Researcher: An asparagine on a helix of dynein light chain roadblock, our target, faces two loops of this nanobody at once.

The target sequence is: MAEVEDTLKRIHGYSGVIGTIVVNGEGIPIRTTLDNSTTVQYVGLLHQLTMKARSTVRDIDPQNDLTFLRIRSKKHEIMVAPDKEFLFIVIQSPSE

The starting binder is: QVQLVETGGGLVQPGGSLRLSCTASGFTSDDAFENWVRQAPGKGLEWLSGISVGSGTTYYVDSVKGRFTISRDNAKNTLYLQMNSLQPDDTAVYFCARVDRLSTDYPGYEYYWGQGTQVTVSS

Here is the predicted structure of the unmutated complex.
Amino acid sequence: MAEVEDTLKRIHGYSGVIGTIVVNGEGIPIRTTLDNSTTVQYVGLLHQLTMKARSTVRDIDPQNDLTFLRIRSKKHEIMVAPDKEFLFIVIQSPSE
Amino acid sequence: QVQLVETGGGLVQPGGSLRLSCTASGFTSDDAFENWVRQAPGKGLEWLSGISVGSGTTYYVDSVKGRFTISRDNAKNTLYLQMNSLQPDDTAVYFCARVDRLSTDYPGYEYYWGQGTQVTVSS
């Protein structure tokens, strides 16, 4: 938990961060700055997508591994980054 | 130190009812929000309902309004979900989750999760 807190402090120093979610190795949220229903929805969808992205990277090159996934949409940019046993999800305003 | 324990899952026929319980221990704050979340086979987490421990205000996802009722016995620190008119697509592992305000350097909430209880709706 101390390392999770250090990482969150760095993330919250970035401009444009709307929210953050921390997910454990079982795909369950353990920390959030967003409301509960939004958090559960995001985690359910993003965890599945991230697992598929990880398998895609490894199917293309078995010696490789996913380090982060970035999704840019009209309203948001979502970054998903594994860090040890945790998954950090950051929702940002899109930069121009 | 802190713990959430779900009970009350099982096998039920379509149209049936179940009442889930979640007993909380080791928590010292009433500034919290307690929730029911489920995960159907091969699917992601789905938030169903929540209750503010302090105010008793309840919230539901539209798909369960009228069938599911969340409640809490504050003297027993026990959260309930009454589920009526159950159908096969309600089959899932049901988790209770508690969200507390953090006491750290940044704003936010920390989740605590129970182990889950299996609900199976099958004829």
């Amino acid at each position: 938990m101390a390392e999770v807190e250090d990482t969150l402090k760095r993330i919250h120093g970035y401009s444009g961060v709307i929210g953050t979610i921390v997910v454990n190795g079982e795909g369950i949220p353990i920390r959030t700055t967003l409301d509960n229903s939004t958090t559960v929805q995001y985690v359910g969808l993003l965890h599945q997508l991230t697992m598929k992205a990880r398998s895609t990277v490894r199917d293309i090159d078995p010696q490789n591994d996913l380090t982060f996934l970035r999704i840019r949409s009209k309203k948001h940019e979502i970054m998903v980054a594994p860090d040890k046993e945790f998954l950090f999800i950051v929702i940002q305003s899109p930069s121009e | 130190q802190v713990q959430l324990v779900e009970t009350g899952g099982g096998l039920v026929q379509p149209g049936g009812s179940l009442r889930l319980s979640c007993t909380a221990s080791g928590f010292t704050s009433d500034d919290a929000f307690e929730n029911w979340v489920r995960q159907a086979p091969g699917k992601g987490l789905e938030w169903l309902s929540g209750i503010s421990v302090g105010s008793g205000t309840t919230y539901y996802v539209d798909s369960v309004k009228g069938r599911f009722t969340i409640s809490r016995d504050n003297a027993k620190n026990t959260l309930y979900l009454q589920m009526n008119s159950l159908q096969p697509d309600d089959t899932a592992v049901y988790f209770c989750a508690r969200v507390d305000r953090l006491s750290t350097d940044y704003p936010g909430y920390e989740y605590y999760w129970g182990q889950g209880t299996q609900v199976t709706v099958s004829s």

How do they meet?

Modeller: That asparagine, Asn36, faces the binder's CDR1 and CDR3 loops. CDR3 also pairs backbone to backbone with the target strand from Ile30 to Thr32, while framework residues cover the helix and a nearby loop. Numbering is sequential along each chain, without an antibody scheme. All structures and binding effects here are computed estimates, which only experiments could confirm.

Researcher: With the start as the reference, what about phenylalanine in place of Leu102, a CDR3 residue resting on target Arg31?

Modeller: It ranks about level. The ring keeps Arg31 and reaches target Glu5, but other contacts shift, and binder Asp105 loses its salt bridge to target Lys9. Gains and losses may cancel.

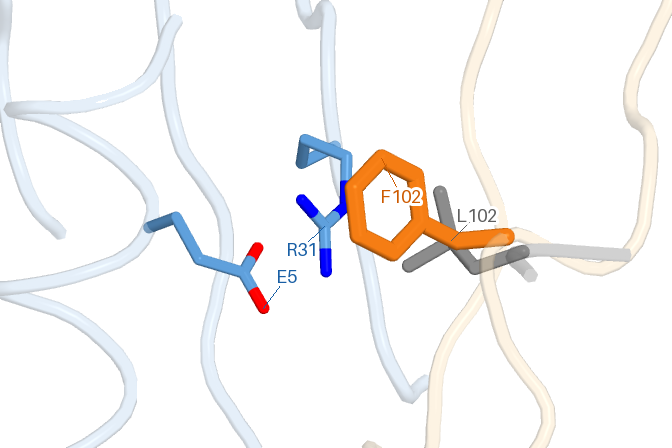
Phenylalanine (orange) in place of Leu102 (gray), with target Glu5 and Arg31 in blue. These views use one predicted model apiece and draw its polar contacts as dashes; a bond that most other predictions lack is treated as absent in the text.

Researcher: And serine in place of Asn35, in CDR1, which grazes target Asn36?

Modeller: That scores below the reference. No reliable pose emerges, so it is only a guess that serine is too short to reach Asn36.

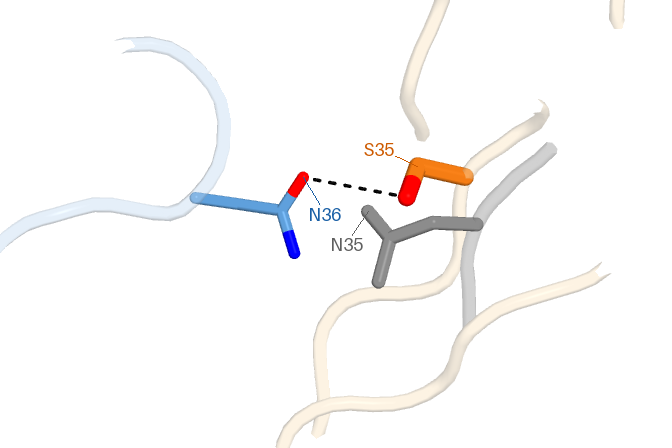
Serine in place of Asn35, with target Asn36.

Researcher: What about threonine in place of Tyr106, whose ring extends from CDR3 onto target Leu8, His12 and Thr33?

Modeller: The ranking hardly moves. Threonine only brushes target Glu5 and Arg31, and the bridge to Lys9 goes, while binder Asn35 and Tyr111 gain contacts with target Asn36. Those may compensate.

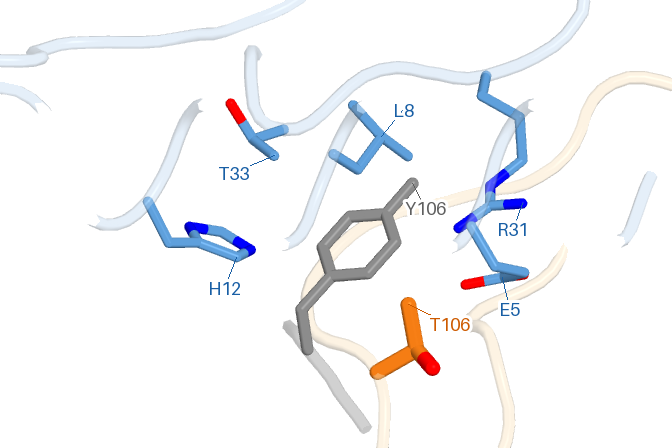
Threonine in place of Tyr106, with target Glu5, Leu8, His12, Arg31 and Thr33.

Researcher: Serine in place of Thr104, in the same loop? The threonine skims target Glu5 and Arg31.

Modeller: Predicted binding is essentially unchanged. Serine makes no lasting contact, and binder Tyr106 leaves target Thr33, suggesting that these contacts matter little.

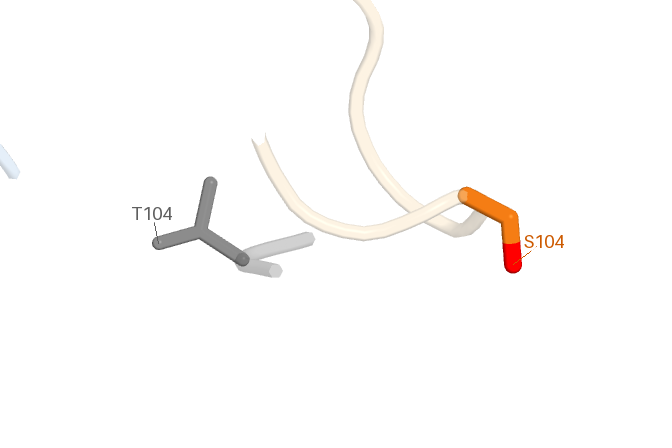
Serine in place of Thr104, with the old binder laid onto the new pose.

Researcher: What does leucine in place of Glu110 do? That CDR3 glutamate lies against target Arg31.

Modeller: The variant is less likely to bind, by the model. Its placement is uncertain, but removing a negative charge beside the positive arginine could be the cost.

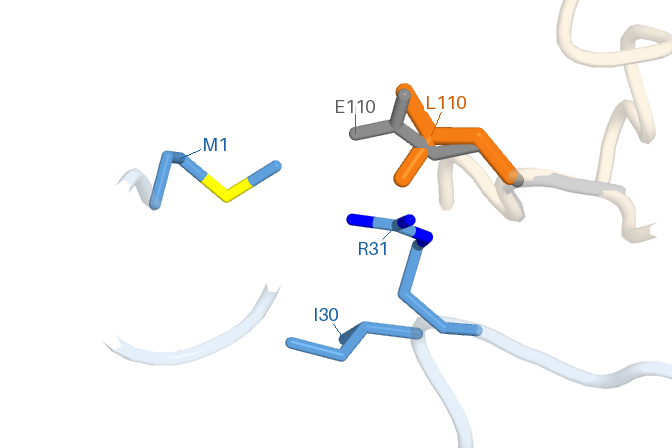
Leucine in place of Glu110, with target Met1, Ile30 and Arg31.

Researcher: And histidine in place of Glu110, beside the same arginine?

Modeller: It ranks far lower, also without a dependable pose. Histidine is bulky and offers no negative charge, so it probably partners Arg31 poorly.

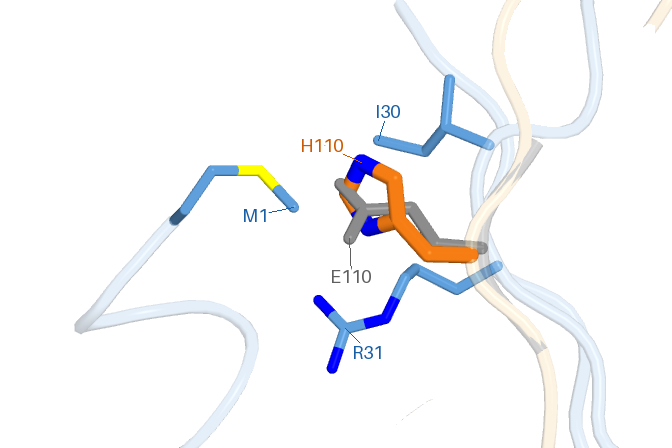
Histidine in place of Glu110, laid onto the earlier pose, with target Met1, Ile30 and Arg31.

Researcher: How about histidine in place of Tyr109, which lies on target Thr32 and shares a backbone hydrogen bond with it?

Modeller: The modelled interaction gets much weaker, and the pose is unresolved. Histidine could form the same backbone bond, so I infer that tyrosine's larger ring helps hold the pairing in place.

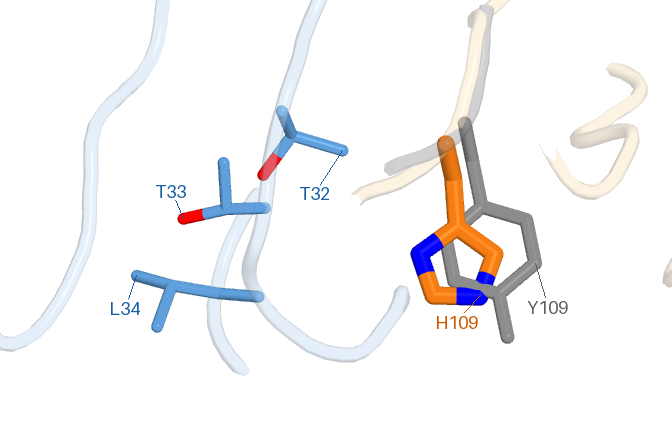
Histidine in place of Tyr109, with target Thr32, Thr33 and Leu34.

Researcher: Consider leucine in place of Tyr111. This CDR3 tyrosine contacts target Pro29, Ile30, Thr32 and Thr39, pairs with Ile30's backbone and hydrogen-bonds to Asn36.

Modeller: The change is predicted to weaken binding. No trustworthy contacts can be read, but leucine likely fills less of the space between strand and helix.

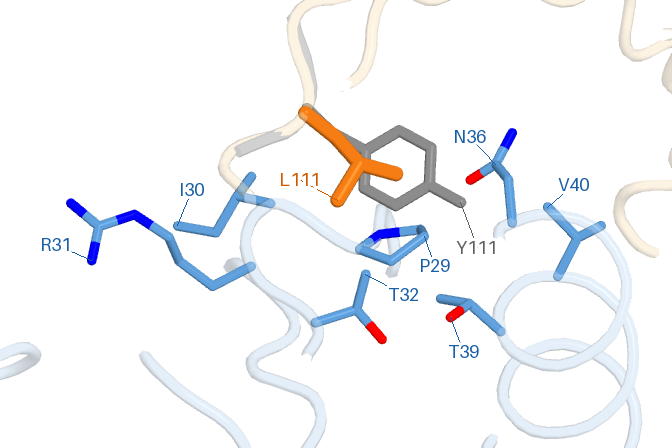
Leucine in place of Tyr111, with target Pro29, Ile30, Thr32, Asn36 and Thr39.

Researcher: And valine in place of Tyr111, amid those same contacts?

Modeller: That scores far below the reference, which remains the starting design. The pose is again doubtful. Valine is smaller still, consistent with a need for bulk here.

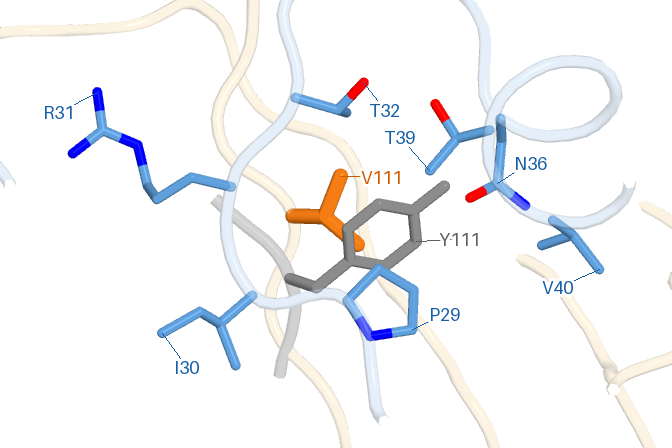
Valine in place of Tyr111, with target Pro29, Ile30, Thr32, Asn36 and Thr39.

Researcher: What about glutamate in place of Phe33, a CDR1 residue leaning on target Asn36?

Modeller: It ranks higher and becomes the reference. Glu33 hydrogen-bonds to Asn36, binder Asn35 now does too, and binder Tyr111 settles against it. A carboxylate can accept a hydrogen bond from that amide, probably suiting it better than a nonpolar ring.

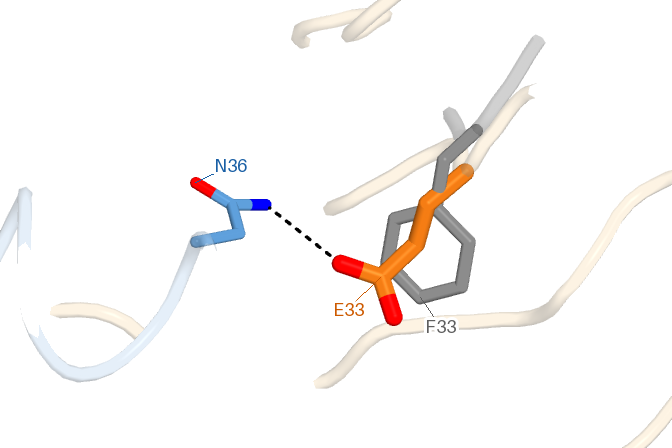
Glutamate in place of Phe33, with target Asn36.

Researcher: With Glu33 kept, what about glutamine in place of Asn35, which now both presses on and hydrogen-bonds to target Asn36?

Modeller: It scores about the same, so Asn35 stays. Glutamine still lies against Asn36, though the hydrogen bond and binder Tyr111's packing there disappear. Given the serine result, reach may matter more than that bond.

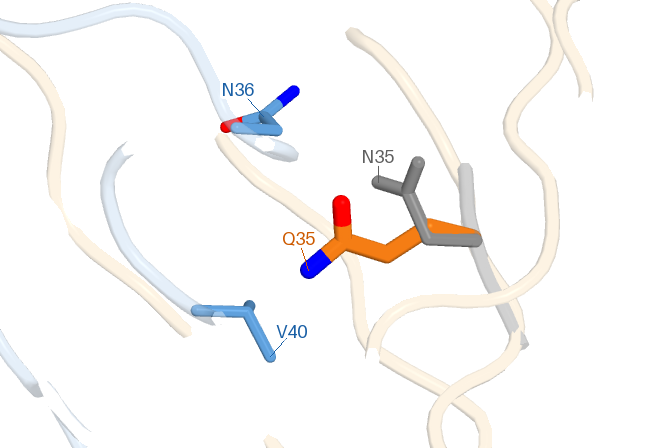
Glutamine in place of Asn35, with target Asn36 and Val40.

Researcher: And tryptophan in place of Tyr111, which spans the target's strand and helix and hydrogen-bonds to Asn36?

Modeller: The modelled interaction gets stronger, making this the reference. Tryptophan loses the hydrogen bond to Asn36, but keeps the packing and backbone pairing and also reaches target Val40. Alongside leucine and valine, it suggests that a broad aromatic surface counts most here.

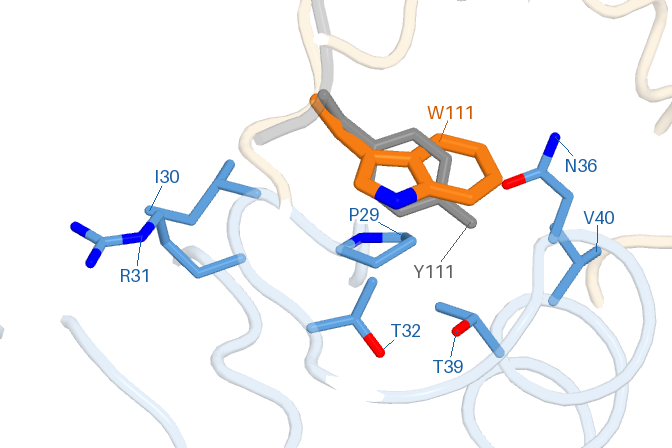
Tryptophan in place of Tyr111, with target Pro29, Ile30, Thr32, Asn36, Thr39 and Val40.

Researcher: What of arginine in place of Pro107, a CDR3 residue in faint contact with target Thr33?

Modeller: There is no real difference in rank, and proline stays. Arginine's contact with Thr33 is just as faint, so its charge apparently finds no partner.

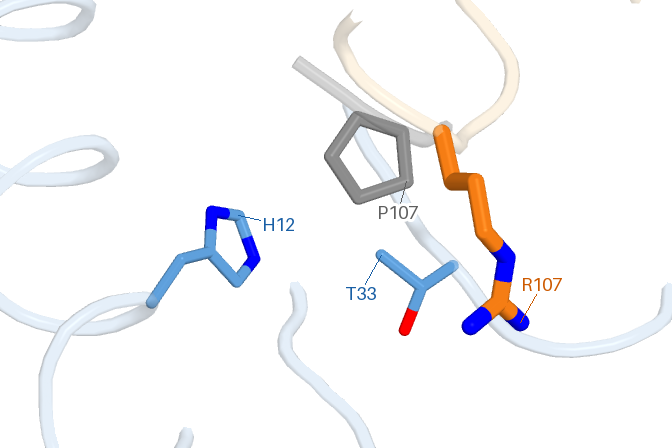
Arginine in place of Pro107, with target His12 and Thr33.

Researcher: And aspartate in place of Gly108, its neighbour, which brushes target Thr32 and Thr33?

Modeller: This variant is more likely to bind, by the model, and Asp108 joins Glu33 and Trp111 in the reference. It forms a salt bridge with target Arg31, and binder Pro107 settles onto Thr33. Binder Glu110 and Trp111 ease off target Arg31 and Pro29 respectively, but the charge pair seems to outweigh that.

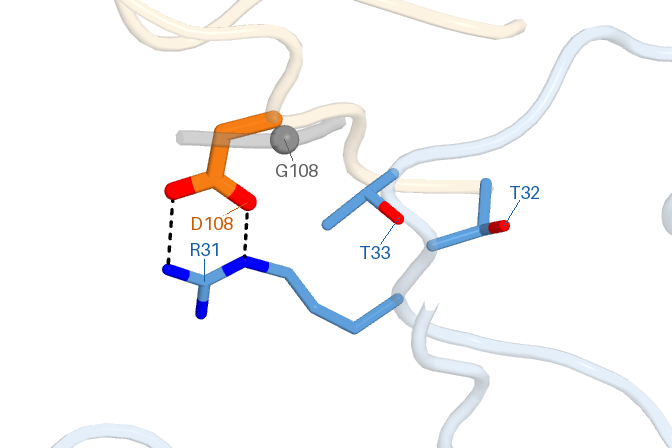
Aspartate in place of Gly108, with target Arg31, Thr32 and Thr33.

Researcher: In this setting, what about leucine in place of Glu110, which now grazes target Ile30 and Arg31?

Modeller: It ranks level with the reference, which keeps Glu110. Leucine grazes the same residues. The earlier penalty for this change may vanish because Asp108 now supplies the negative charge beside Arg31.

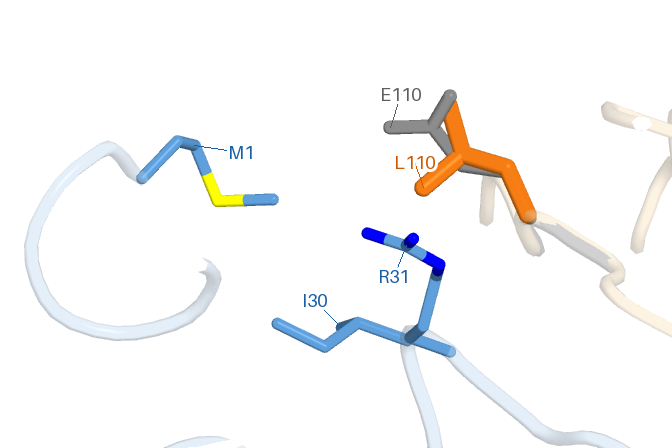
Leucine in place of Glu110, with target Met1, Ile30 and Arg31.

Researcher: How does leucine in place of Glu33 fare? The glutamate hydrogen-bonds to target Asn36.

Modeller: It is predicted to weaken binding greatly, so Glu33 stays. Leucine hardly meets Asn36, and binder Asn35 and Trp47 lose their packing there, although Trp111 regains target Pro29. Like phenylalanine, leucine lacks a hydrogen-bonding side chain, which is the likely problem.

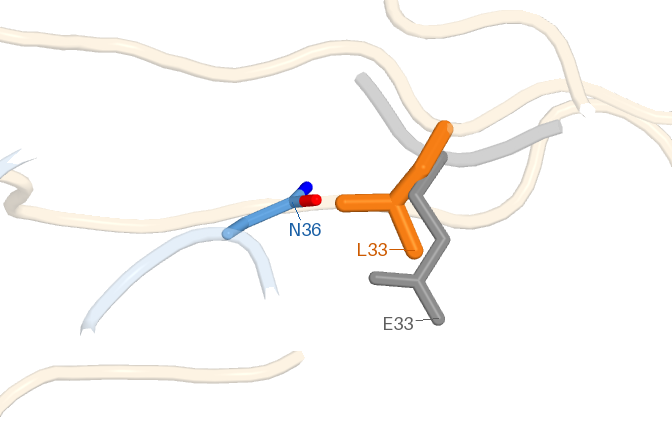
Leucine in place of Glu33, with target Asn36.

Researcher: And isoleucine in place of Tyr106, which now rests on target His12?

Modeller: The two score alike, and tyrosine stays. Isoleucine has no stable target contact, so, as with threonine, the ring appears dispensable.

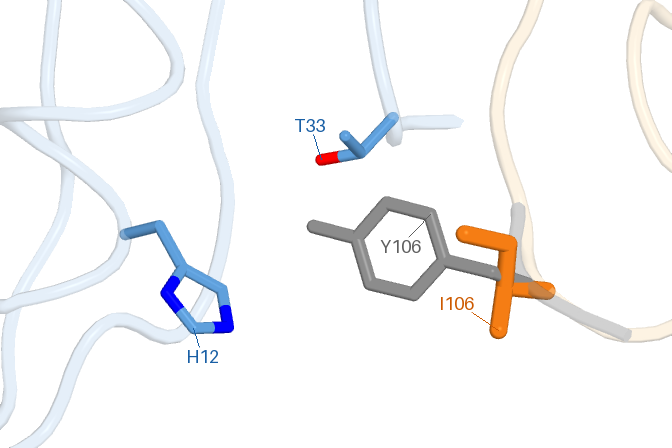
Isoleucine in place of Tyr106, with target His12 and Thr33.

Researcher: Which design ranks highest overall?

Modeller: The one with glutamate in place of Phe33, aspartate in place of Gly108 and tryptophan in place of Tyr111. It scores far above the start, and its interface is predicted with confidence.

Its sequence is: QVQLVETGGGLVQPGGSLRLSCTASGFTSDDAEENWVRQAPGKGLEWLSGISVGSGTTYYVDSVKGRFTISRDNAKNTLYLQMNSLQPDDTAVYFCARVDRLSTDYPDYEWYWGQGTQVTVSS

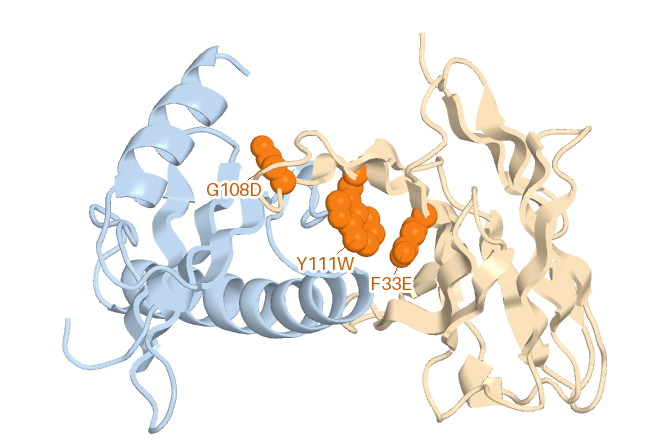
The final complex, with the target pale blue, the binder pale orange and the changed side chains as orange spheres.

Researcher: What does this target want from a binder?

Modeller: The predictions favor a hydrogen-bond acceptor such as glutamate at binder position 33 and an amide at 35, both facing target Asn36. They favor a large aromatic at 111, tryptophan over tyrosine, and tyrosine at 109, where CDR3 pairs with the target strand. They also favor an acid near target Arg31, with Asp108 apparently making Glu110 optional. The binder's framework Val37, Trp47 and Trp113 add packing, though no variant tests them, while positions 102, 104, 106 and 107 tolerate the replacements tried. By the model, the things to avoid are nonpolar residues at 33, serine at 35, histidine at 109 or 110, smaller aliphatic side chains at 111, and leaving Arg31 without an acidic neighbour.